# Side-chain swaps in a nanobody against fibrillarin

This site on fibrillarin, a eukaryotic rRNA 2'-O-methyltransferase, mixes aliphatic and aromatic side chains with charged groups and exposed backbone, spread over strands, loops and helices. A binder has to cover the nonpolar surface while leaving each polar group either a partner or access to water.

Target sequence: MLVTKNLAPGESVYGEKRISIEGNVDGTKTEYRVWNPFRSKLAAGVLGGLDDIFIKPGAKVLYLGAASGTSVSHVADIVGPEGIVYAVEFSPRSGRDLINMAKKRTNVIPIVEDARLPNKYRMLLSIVDVIFADVAQPDQARIVIHNAQSFLKDQGHIIISIKASCIDSTVPPETVFAAEVETLKKSNFKPLEQVTLEPYERDHAMVTATYYRHGKAI

Starting nanobody, 121 residues: EVKLVESGGGLVQPGGSLRLSCAASGRTSSPAYMGWYRQTPGKQRDLVAGIVKFVPPEYGDSVKGRFTISRDNTKNTVYLQMNSLKPEDTAVYYCAAAVISPDGDDEYKYWGQGTQVTVSS

The predicted pose of the binder on its target:
Amino acid sequence: MLVTKNLAPGESVYGEKRISIEGNVDGTKTEYRVWNPFRSKLAAGVLGGLDDIFIKPGAKVLYLGAASGTSVSHVADIVGPEGIVYAVEFSPRSGRDLINMAKKRTNVIPIVEDARLPNKYRMLLSIVDVIFADVAQPDQARIVIHNAQSFLKDQGHIIISIKASCIDSTVPPETVFAAEVETLKKSNFKPLEQVTLEPYERDHAMVTATYYRHGKAI
Amino acid sequence: EVKLVESGGGLVQPGGSLRLSCAASGRTSSPAYMGWYRQTPGKQRDLVAGIVKFVPPEYGDSVKGRFTISRDNTKNTVYLQMNSLKPEDTAVYYCAAAVISPDGDDEYKYWGQGTQVTVSS
Repeated sequence: MLVTKNLAPGESVYGEKRISIEGNVDGTKTEYRVWNPFRSKLAAGVLGGLDDIFIKPGAKVLYLGAASGTSVSHVADIVGPEGIVYAVEFSPRSGRDLINMAKKRTNVIPIVEDARLPNKYRMLLSIVDVIFADVAQPDQARIVIHNAQSFLKDQGHIIISIKASCIDSTVPPETVFAAEVETLKKSNFKPLEQVTLEPYERDHAMVTATYYRHGKAI
Repeated sequence: EVKLVESGGGLVQPGGSLRLSCAASGRTSSPAYMGWYRQTPGKQRDLVAGIVKFVPPEYGDSVKGRFTISRDNTKNTVYLQMNSLKPEDTAVYYCAAAVISPDGDDEYKYWGQGTQVTVSS
């Protein structure tokens, strides 16, 4: 089970357990939040065998499909006060919860907008190091490609959560995953890793890839 | 359930170096936190270094710049490289781990039995 360092000590975001580790040099305890893989697909991906998620202290992350901010809050903890998470969510209802969570995590910039239309929020963010995508839409690969063209640095990375039944429930999940990966390859991405998210999610894959803004070397 | 085994302690001259190792064995869960603490007679255990995945290592003020913690997640082993050792570093060094249950509801803390480090002429 994973943890992240709590940027809002004393508080949980989704009722998760917090642990305190004594012995900070100044006598202050360091508080961590349990990072639940049943509530965060990114945690499920790490536990499923992803070696590198490219999300690290100081990183700038564009998070597509932020929902109420459960998984975003853990990404915020990882990137820390020197990093930024631009969290895009279309639903006004989920967006309210996301905004409320961001009041306690000032490195989260909530963007209540349609991820299909990156020009609507172009002026709100800088170039990012990483795009994480968990958008339950059949056109997710296209959405990621468009956001990468607008915001992802050359040789930046993506992490994409693919729900097979959301894209095509009429074929085996492996066929859906392969097709989505091929779409990315045709659009200047080089796949790095692919894992399934069982036992936490069924018929889901998580794929990491490098983006080559000006085309990849053969 | 989880057993922590320290090694690498001993006697060293001031200015010398030692490398401590702590292997976590037992049940299958990788510890969420691993760290090193030290204790001198009549004092409380003090943090030396702590490590959590995706978090910069944390160090006690008196050891910053001289000690380095690292972790091999494939072996569930944590290391403490101790350089420029001073007589005041003399203590029993304990490995500690925090393990979270698979459902995320329970925390278990484990301590090793300790390894003596003595820095003396």

All structures and outcomes here come from computation, and none has been measured. Residues are numbered sequentially along each chain, not by an antibody scheme. Each variant is built on and compared with the working design, the best one so far.

## D106E

Binder Asp106, in CDR3, only grazes target Lys17. The predicted effect of D106E on binding is detrimental.

Glu106 keeps the charge and adds a methylene, but its contact with the lysine stays marginal. The contacts do not explain the loss, and Asp106 stays.

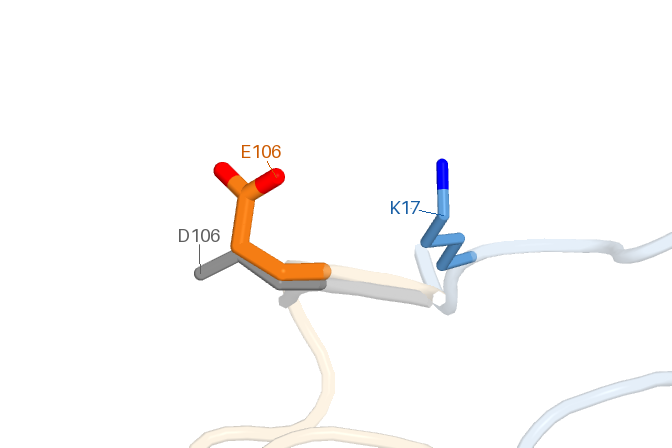
D106E beside target Lys17, with the old side chain in gray, the new one in orange and the target in blue. Dashes in these pictures mark polar contacts in a single prediction; a bond that most other predictions lack is treated as absent in the text.

## V55L

Binder Val55, in CDR2, rests against target Lys5. The V55L variant shows reduced predicted binding.

Leu55 meets target Thr4 and Ile78 instead. Its neighbor Phe54 loses target Trp35 and Ile78 while picking up Asp51. Binder Ala32 loses target Val3, and binder Tyr33 gains target Tyr32. The longer side chain probably displaces Phe54 from its nonpolar seat, and the swap is dropped.

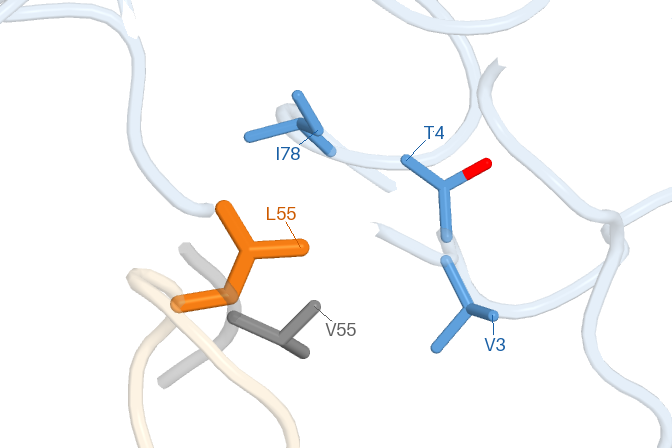
V55L with target Val3, Thr4 and Ile78, the old binder laid onto the new pose.

## V99T

Binder Val99, in CDR3, has no lasting contact with the target. In this binder, V99T is predicted to boost binding.

Thr99 only brushes target Met1, but binder Ser30 gains a backbone-to-backbone hydrogen bond with that residue. Replacing a methyl with a hydroxyl preserves the branched shape and may help the neighboring loops settle. V99T enters the working design.

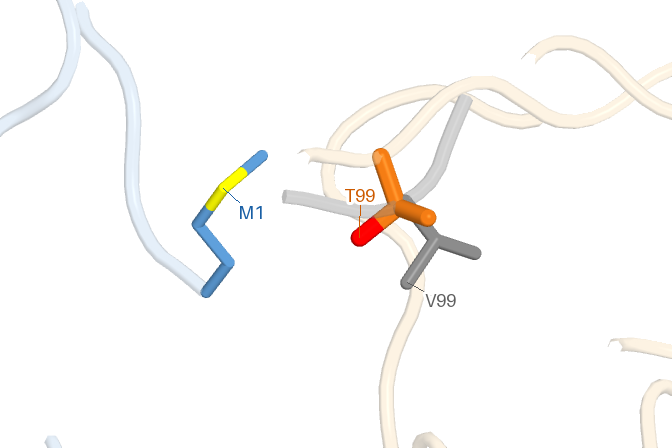
V99T beside target Met1.

## K53R

Binder Lys53, in CDR2, lightly touches target Leu2, Val3 and Val46. If we introduce K53R, we see roughly steady predicted binding.

Arg53 donates a hydrogen bond to the backbone of target Leu50. That bond may do little more than replace one with water. The working design keeps Lys53.

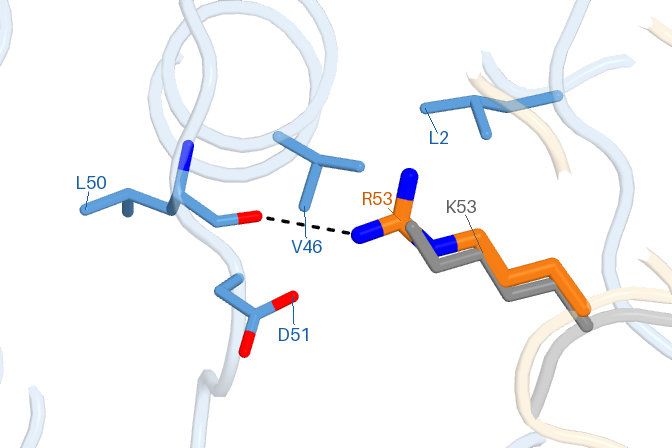
K53R with target Leu2, Val46, Leu50 and Asp51.

## E107V

Binder Glu107, in CDR3, lies against target Ile19. Computationally, the binder carrying E107V binds comparably to the working design.

Val107 covers the same isoleucine, suggesting that this contact needs only the carbon portion of a side chain. The bond between binder Ser30 and target Met1 disappears, which could offset any benefit. The swap is not adopted.

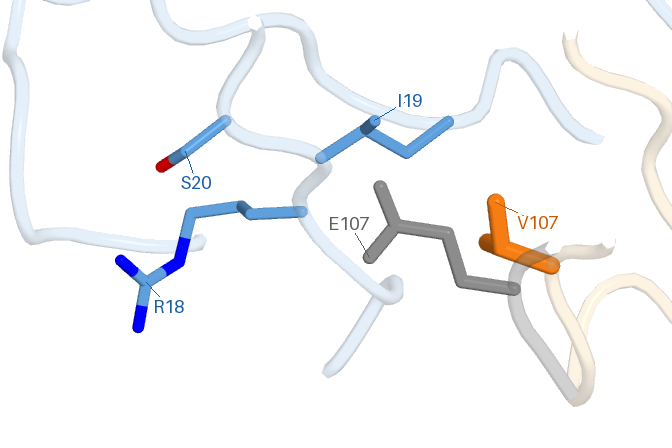
E107V with target Arg18, Ile19 and Ser20.

## F54W+V55D+E58Y+G104E

In CDR2, binder Phe54 nestles among target Trp35, Val46, Ile53 and Ile78, while binder Val55 meets target Lys5. Binder Glu58 and Gly104 skim target Thr30 and Lys17, respectively. The predicted effect of F54W+V55D+E58Y+G104E is strongly detrimental.

The variant has no reliable modelled pose, so its contacts cannot be read. A larger ring and a new carboxylate beside a nonpolar patch are plausible liabilities, but this variant cannot separate the four swaps. All are discarded.

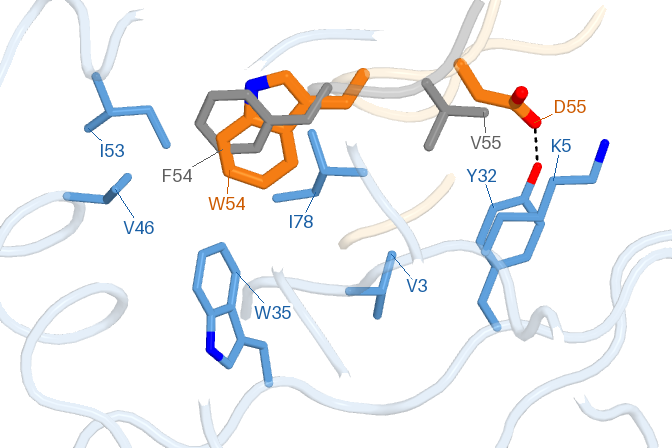
F54W+V55D with target Val3, Lys5, Tyr32, Trp35, Val46, Ile53 and Ile78.

## I100V

Binder Ile100, in CDR3, spans target Met1, Ile19 and Val34. The I100V variant shows sharply reduced predicted binding.

No dependable placement on the target emerges. Valine is only one carbon smaller, so this working design seems to lean heavily on the reach of isoleucine across that hydrophobic cluster. Ile100 stays.

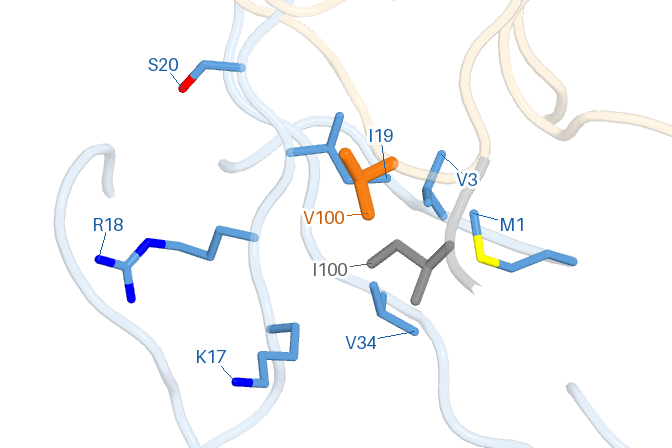
I100V laid onto the earlier design's pose, with target Met1, Val3, Lys17, Arg18, Ile19, Ser20 and Val34.

## Y33R

Binder Tyr33, in CDR1, leans on target Ile21. In this binder, Y33R greatly reduces predicted binding.

The pose is too uncertain to assign contacts. A likely reason is that an aromatic face suits the isoleucine, whereas a flexible, charged arginine is costly to remove from water. Tyr33 stays.

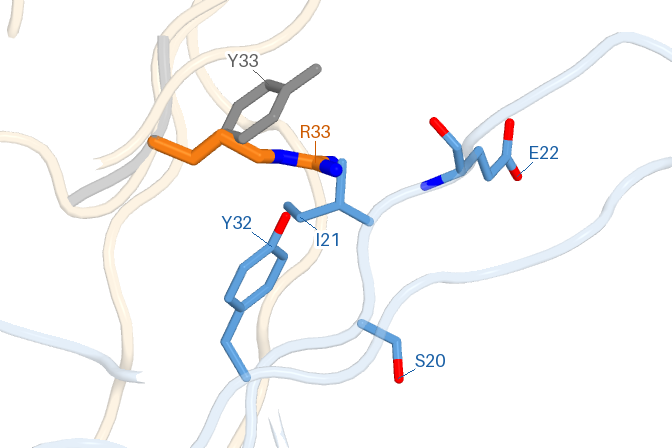
Y33R laid onto the earlier design's pose, with target Ser20, Ile21, Glu22 and Tyr32.

## A98Y

Binder Ala98, in CDR3, scarcely reaches target Ile21. If we introduce A98Y, we see tighter predicted binding.

Tyr98 now packs against that isoleucine, and binder Glu107 gains packing and a salt bridge with target Lys17. Two hydrogen bonds to target backbone go: binder Ser30 to Met1, and binder Lys109 to Ser20. The ring probably fills space that alanine leaves open, and together with the salt bridge this appears to outweigh those losses. A98Y joins V99T in the working design.

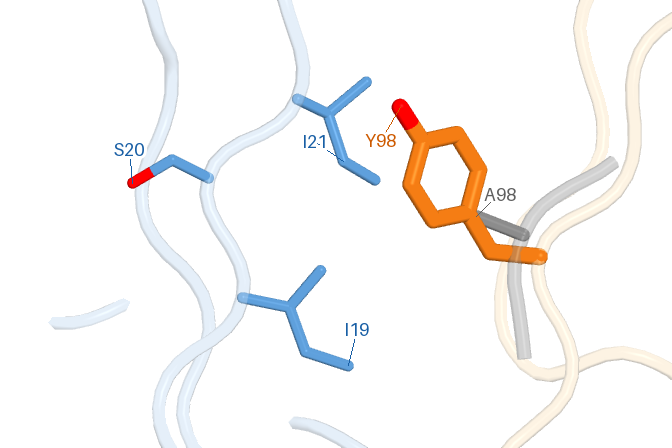
A98Y with target Ile19, Ser20 and Ile21.

## F54W

Binder Phe54 still sits among target Trp35, Val46, Ile53 and Ile78, and here it is swapped alone. Computationally, the binder carrying F54W binds far less favorably than the working design.

Trp54 keeps target Val46 and Ile53 but loses the other two, and the salt bridge from binder Glu107 to target Lys17 also breaks. The indole is probably too bulky to seat as the phenyl ring does. This swap could therefore account for much of the earlier four-swap loss, though it does not clear the other three. Phe54 stays.

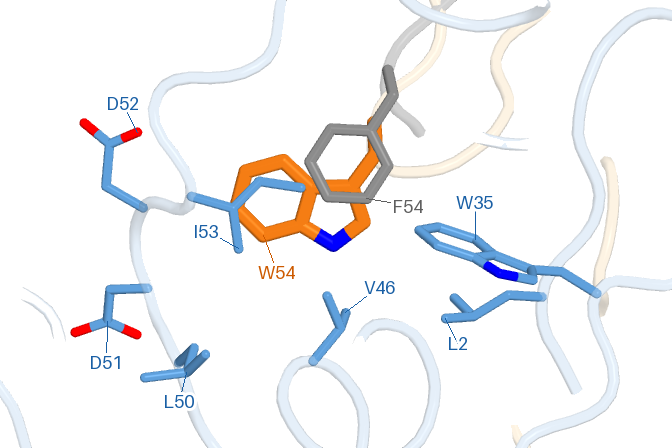
F54W with target Leu2, Trp35, Val46, Leu50, Asp51, Asp52 and Ile53.

## I100V with Tyr98 present

Binder Ile100 now contacts target Met1 and Val34, but no longer Ile19. The predicted effect of I100V on this background is neutral.

Val100 keeps both contacts. Only A98Y distinguishes this background from the one where the same swap is so damaging. Tyr98 may supply enough neighboring packing to make the extra carbon dispensable. With no gain, the working design retains Ile100.

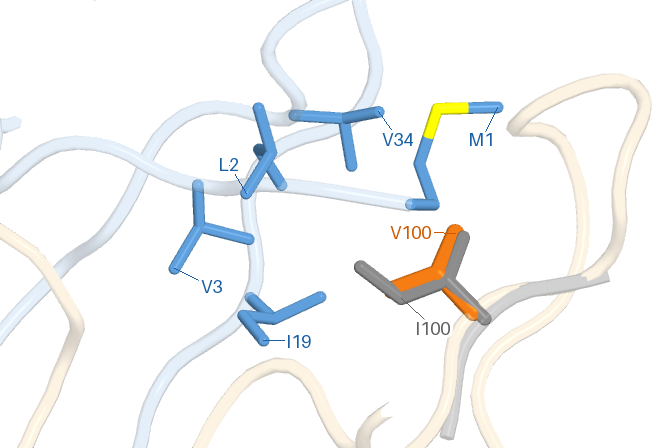
I100V with target Met1, Leu2, Val3, Ile19 and Val34.

## K53R with Tyr98 present

Binder Lys53 still makes only glancing contact with target Leu2, Val3 and Val46. The K53R variant shows essentially unchanged predicted binding.

Arg53 now hydrogen-bonds to the backbone of both target Leu50 and Asp51. As before, the cost of shedding water and ordering a long side chain may cancel the benefit. The swap is not adopted.

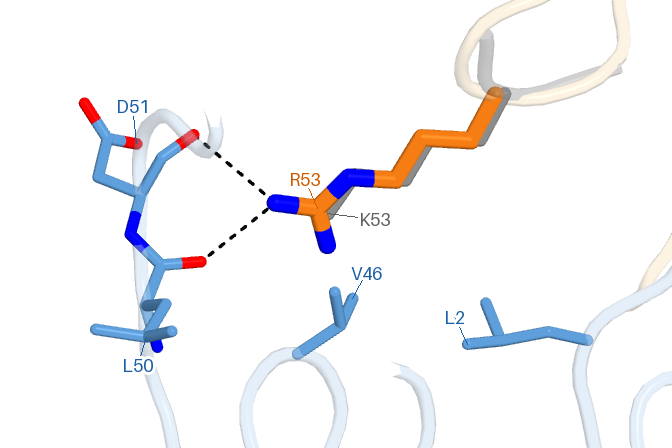
K53R near target Leu2, Val46, Leu50 and Asp51.

## K53R+V55A+I100V+E107V

In CDR2, binder Lys53 skims target Leu2, Val3 and Val46, and binder Val55 rests on target Lys5. In CDR3, binder Ile100 covers target Met1 and Val34, while binder Glu107 lies against target Ile19 and Lys17, forming a salt bridge with the latter. In this binder, K53R+V55A+I100V+E107V boosts predicted binding.

Arg53 bonds to the backbone of target Leu50, and Ala55 retains just a trace of contact with target Lys5. Val100 keeps both partners, while Val107 keeps only target Ile19. Elsewhere, new packing joins binder Tyr33 to target Tyr32, binder Leu47 to target Ile21, and binder Phe54 to target Leu2.

Three side chains shrink, which may let the surfaces settle closer. No single swap can take the credit: V55A is untested alone, K53R and I100V are individually neutral on this background, and E107V is neutral on an earlier one. All four enter the working design.

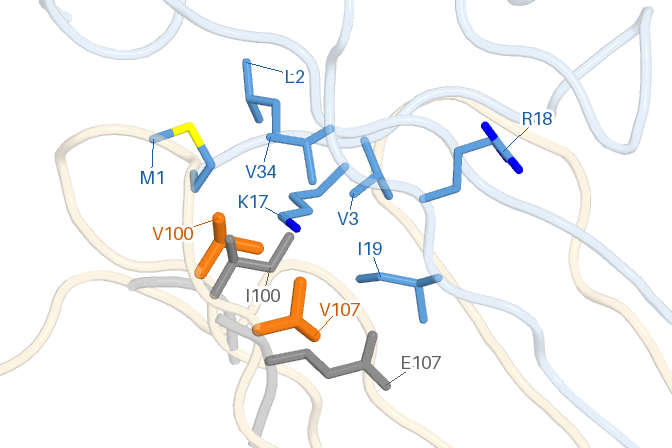
I100V+E107V with target Met1, Leu2, Val3, Lys17, Arg18, Ile19 and Val34.

## V52W

Binder Val52, in CDR2, fits against target Val3 and Tyr32. If we introduce V52W, we see much looser predicted binding.

Trp52 keeps both partners and adds a hydrogen bond to the tyrosine. However, binder Ala32, Tyr33 and Pro56 lose their packing with target Val3, Tyr32 and Pro57, respectively. The large ring seems to wedge the surrounding interface apart. Val52 stays.

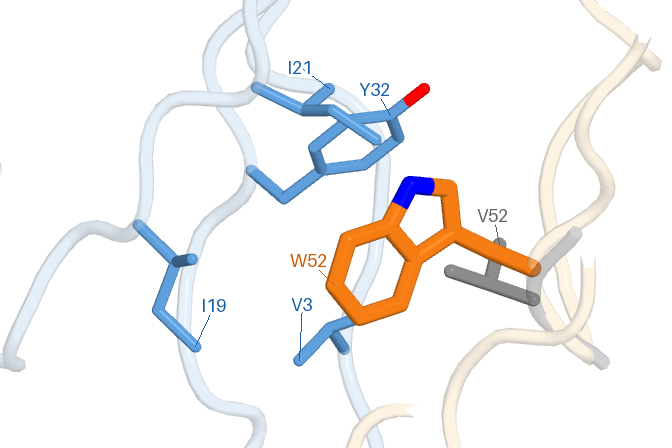
V52W with target Val3, Ile19, Ile21 and Tyr32.

## P102Y

Binder Pro102, in CDR3, makes faint contact with target Met1 and Phe38. Computationally, the binder carrying P102Y binds less favorably than the working design.

Tyr102 lies against target Met1, Val34, Trp35, Asn36 and Pro37 and hydrogen-bonds to the backbone of target Leu2. Binder Ala32 gains target Met1, while binder Leu47 loses target Ile21. These mostly richer contacts do not explain the decline. Proline may be holding the loop in a useful shape, and it stays.

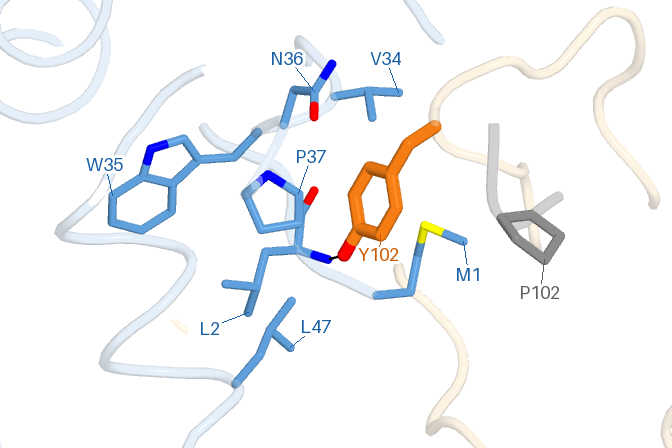
P102Y with target Met1, Leu2, Val34, Trp35, Asn36, Pro37 and Leu47, the old binder laid onto the new pose.

## The resulting design

The best design carries K53R+V55A+A98Y+V99T+I100V+E107V. Its predicted binding is far better than that of the starting nanobody, and its interface is modelled with confidence.

Final sequence: EVKLVESGGGLVQPGGSLRLSCAASGRTSSPAYMGWYRQTPGKQRDLVAGIVRFAPPEYGDSVKGRFTISRDNTKNTVYLQMNSLKPEDTAVYYCAAYTVSPDGDDVYKYWGQGTQVTVSS

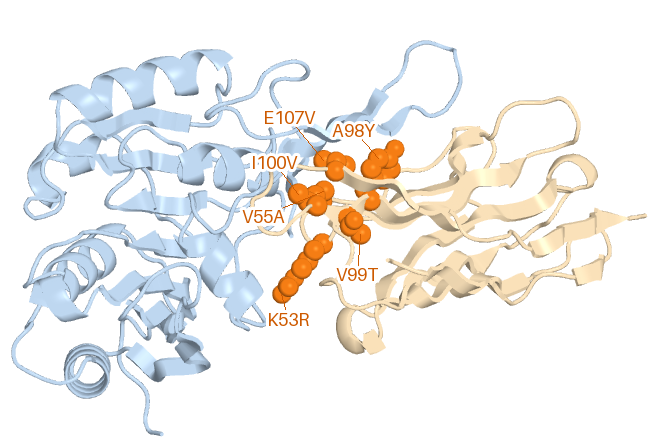
The whole final complex, with the target in pale blue, the binder in pale orange and the side chains that differ from the start as orange spheres.

## What this target wants from a binder

The predictions favor closely fitted nonpolar packing on two patches. One, formed by target Leu2, Trp35, Val46, Ile53 and Ile78, takes phenylalanine at binder position 54. The other runs across target Val3, Ile19, Ile21, Tyr32 and Val34. It favors tyrosines at binder positions 33 and 98 and compact aliphatic side chains at 52 and 100, supported by binder Leu47 and Val107.

Around these patches, the predictions prefer threonine to valine at binder position 99, proline to tyrosine at 102, and aspartate to glutamate at 106. Position 55 is best kept small, as valine or, within the combined swap, alanine. Polar links complete the modelled interface, including binder Glu58 to target Lys5 and binder Arg53 to the backbone of target Leu50, though the arginine brings no gain alone.

The predictions argue against tryptophan at binder positions 52 and 54, leucine at 55 and arginine at 33. They tolerate shortening Ile100 only once Tyr98 is present, so each swap is best judged on its current background and by what happens to its neighbors' contacts.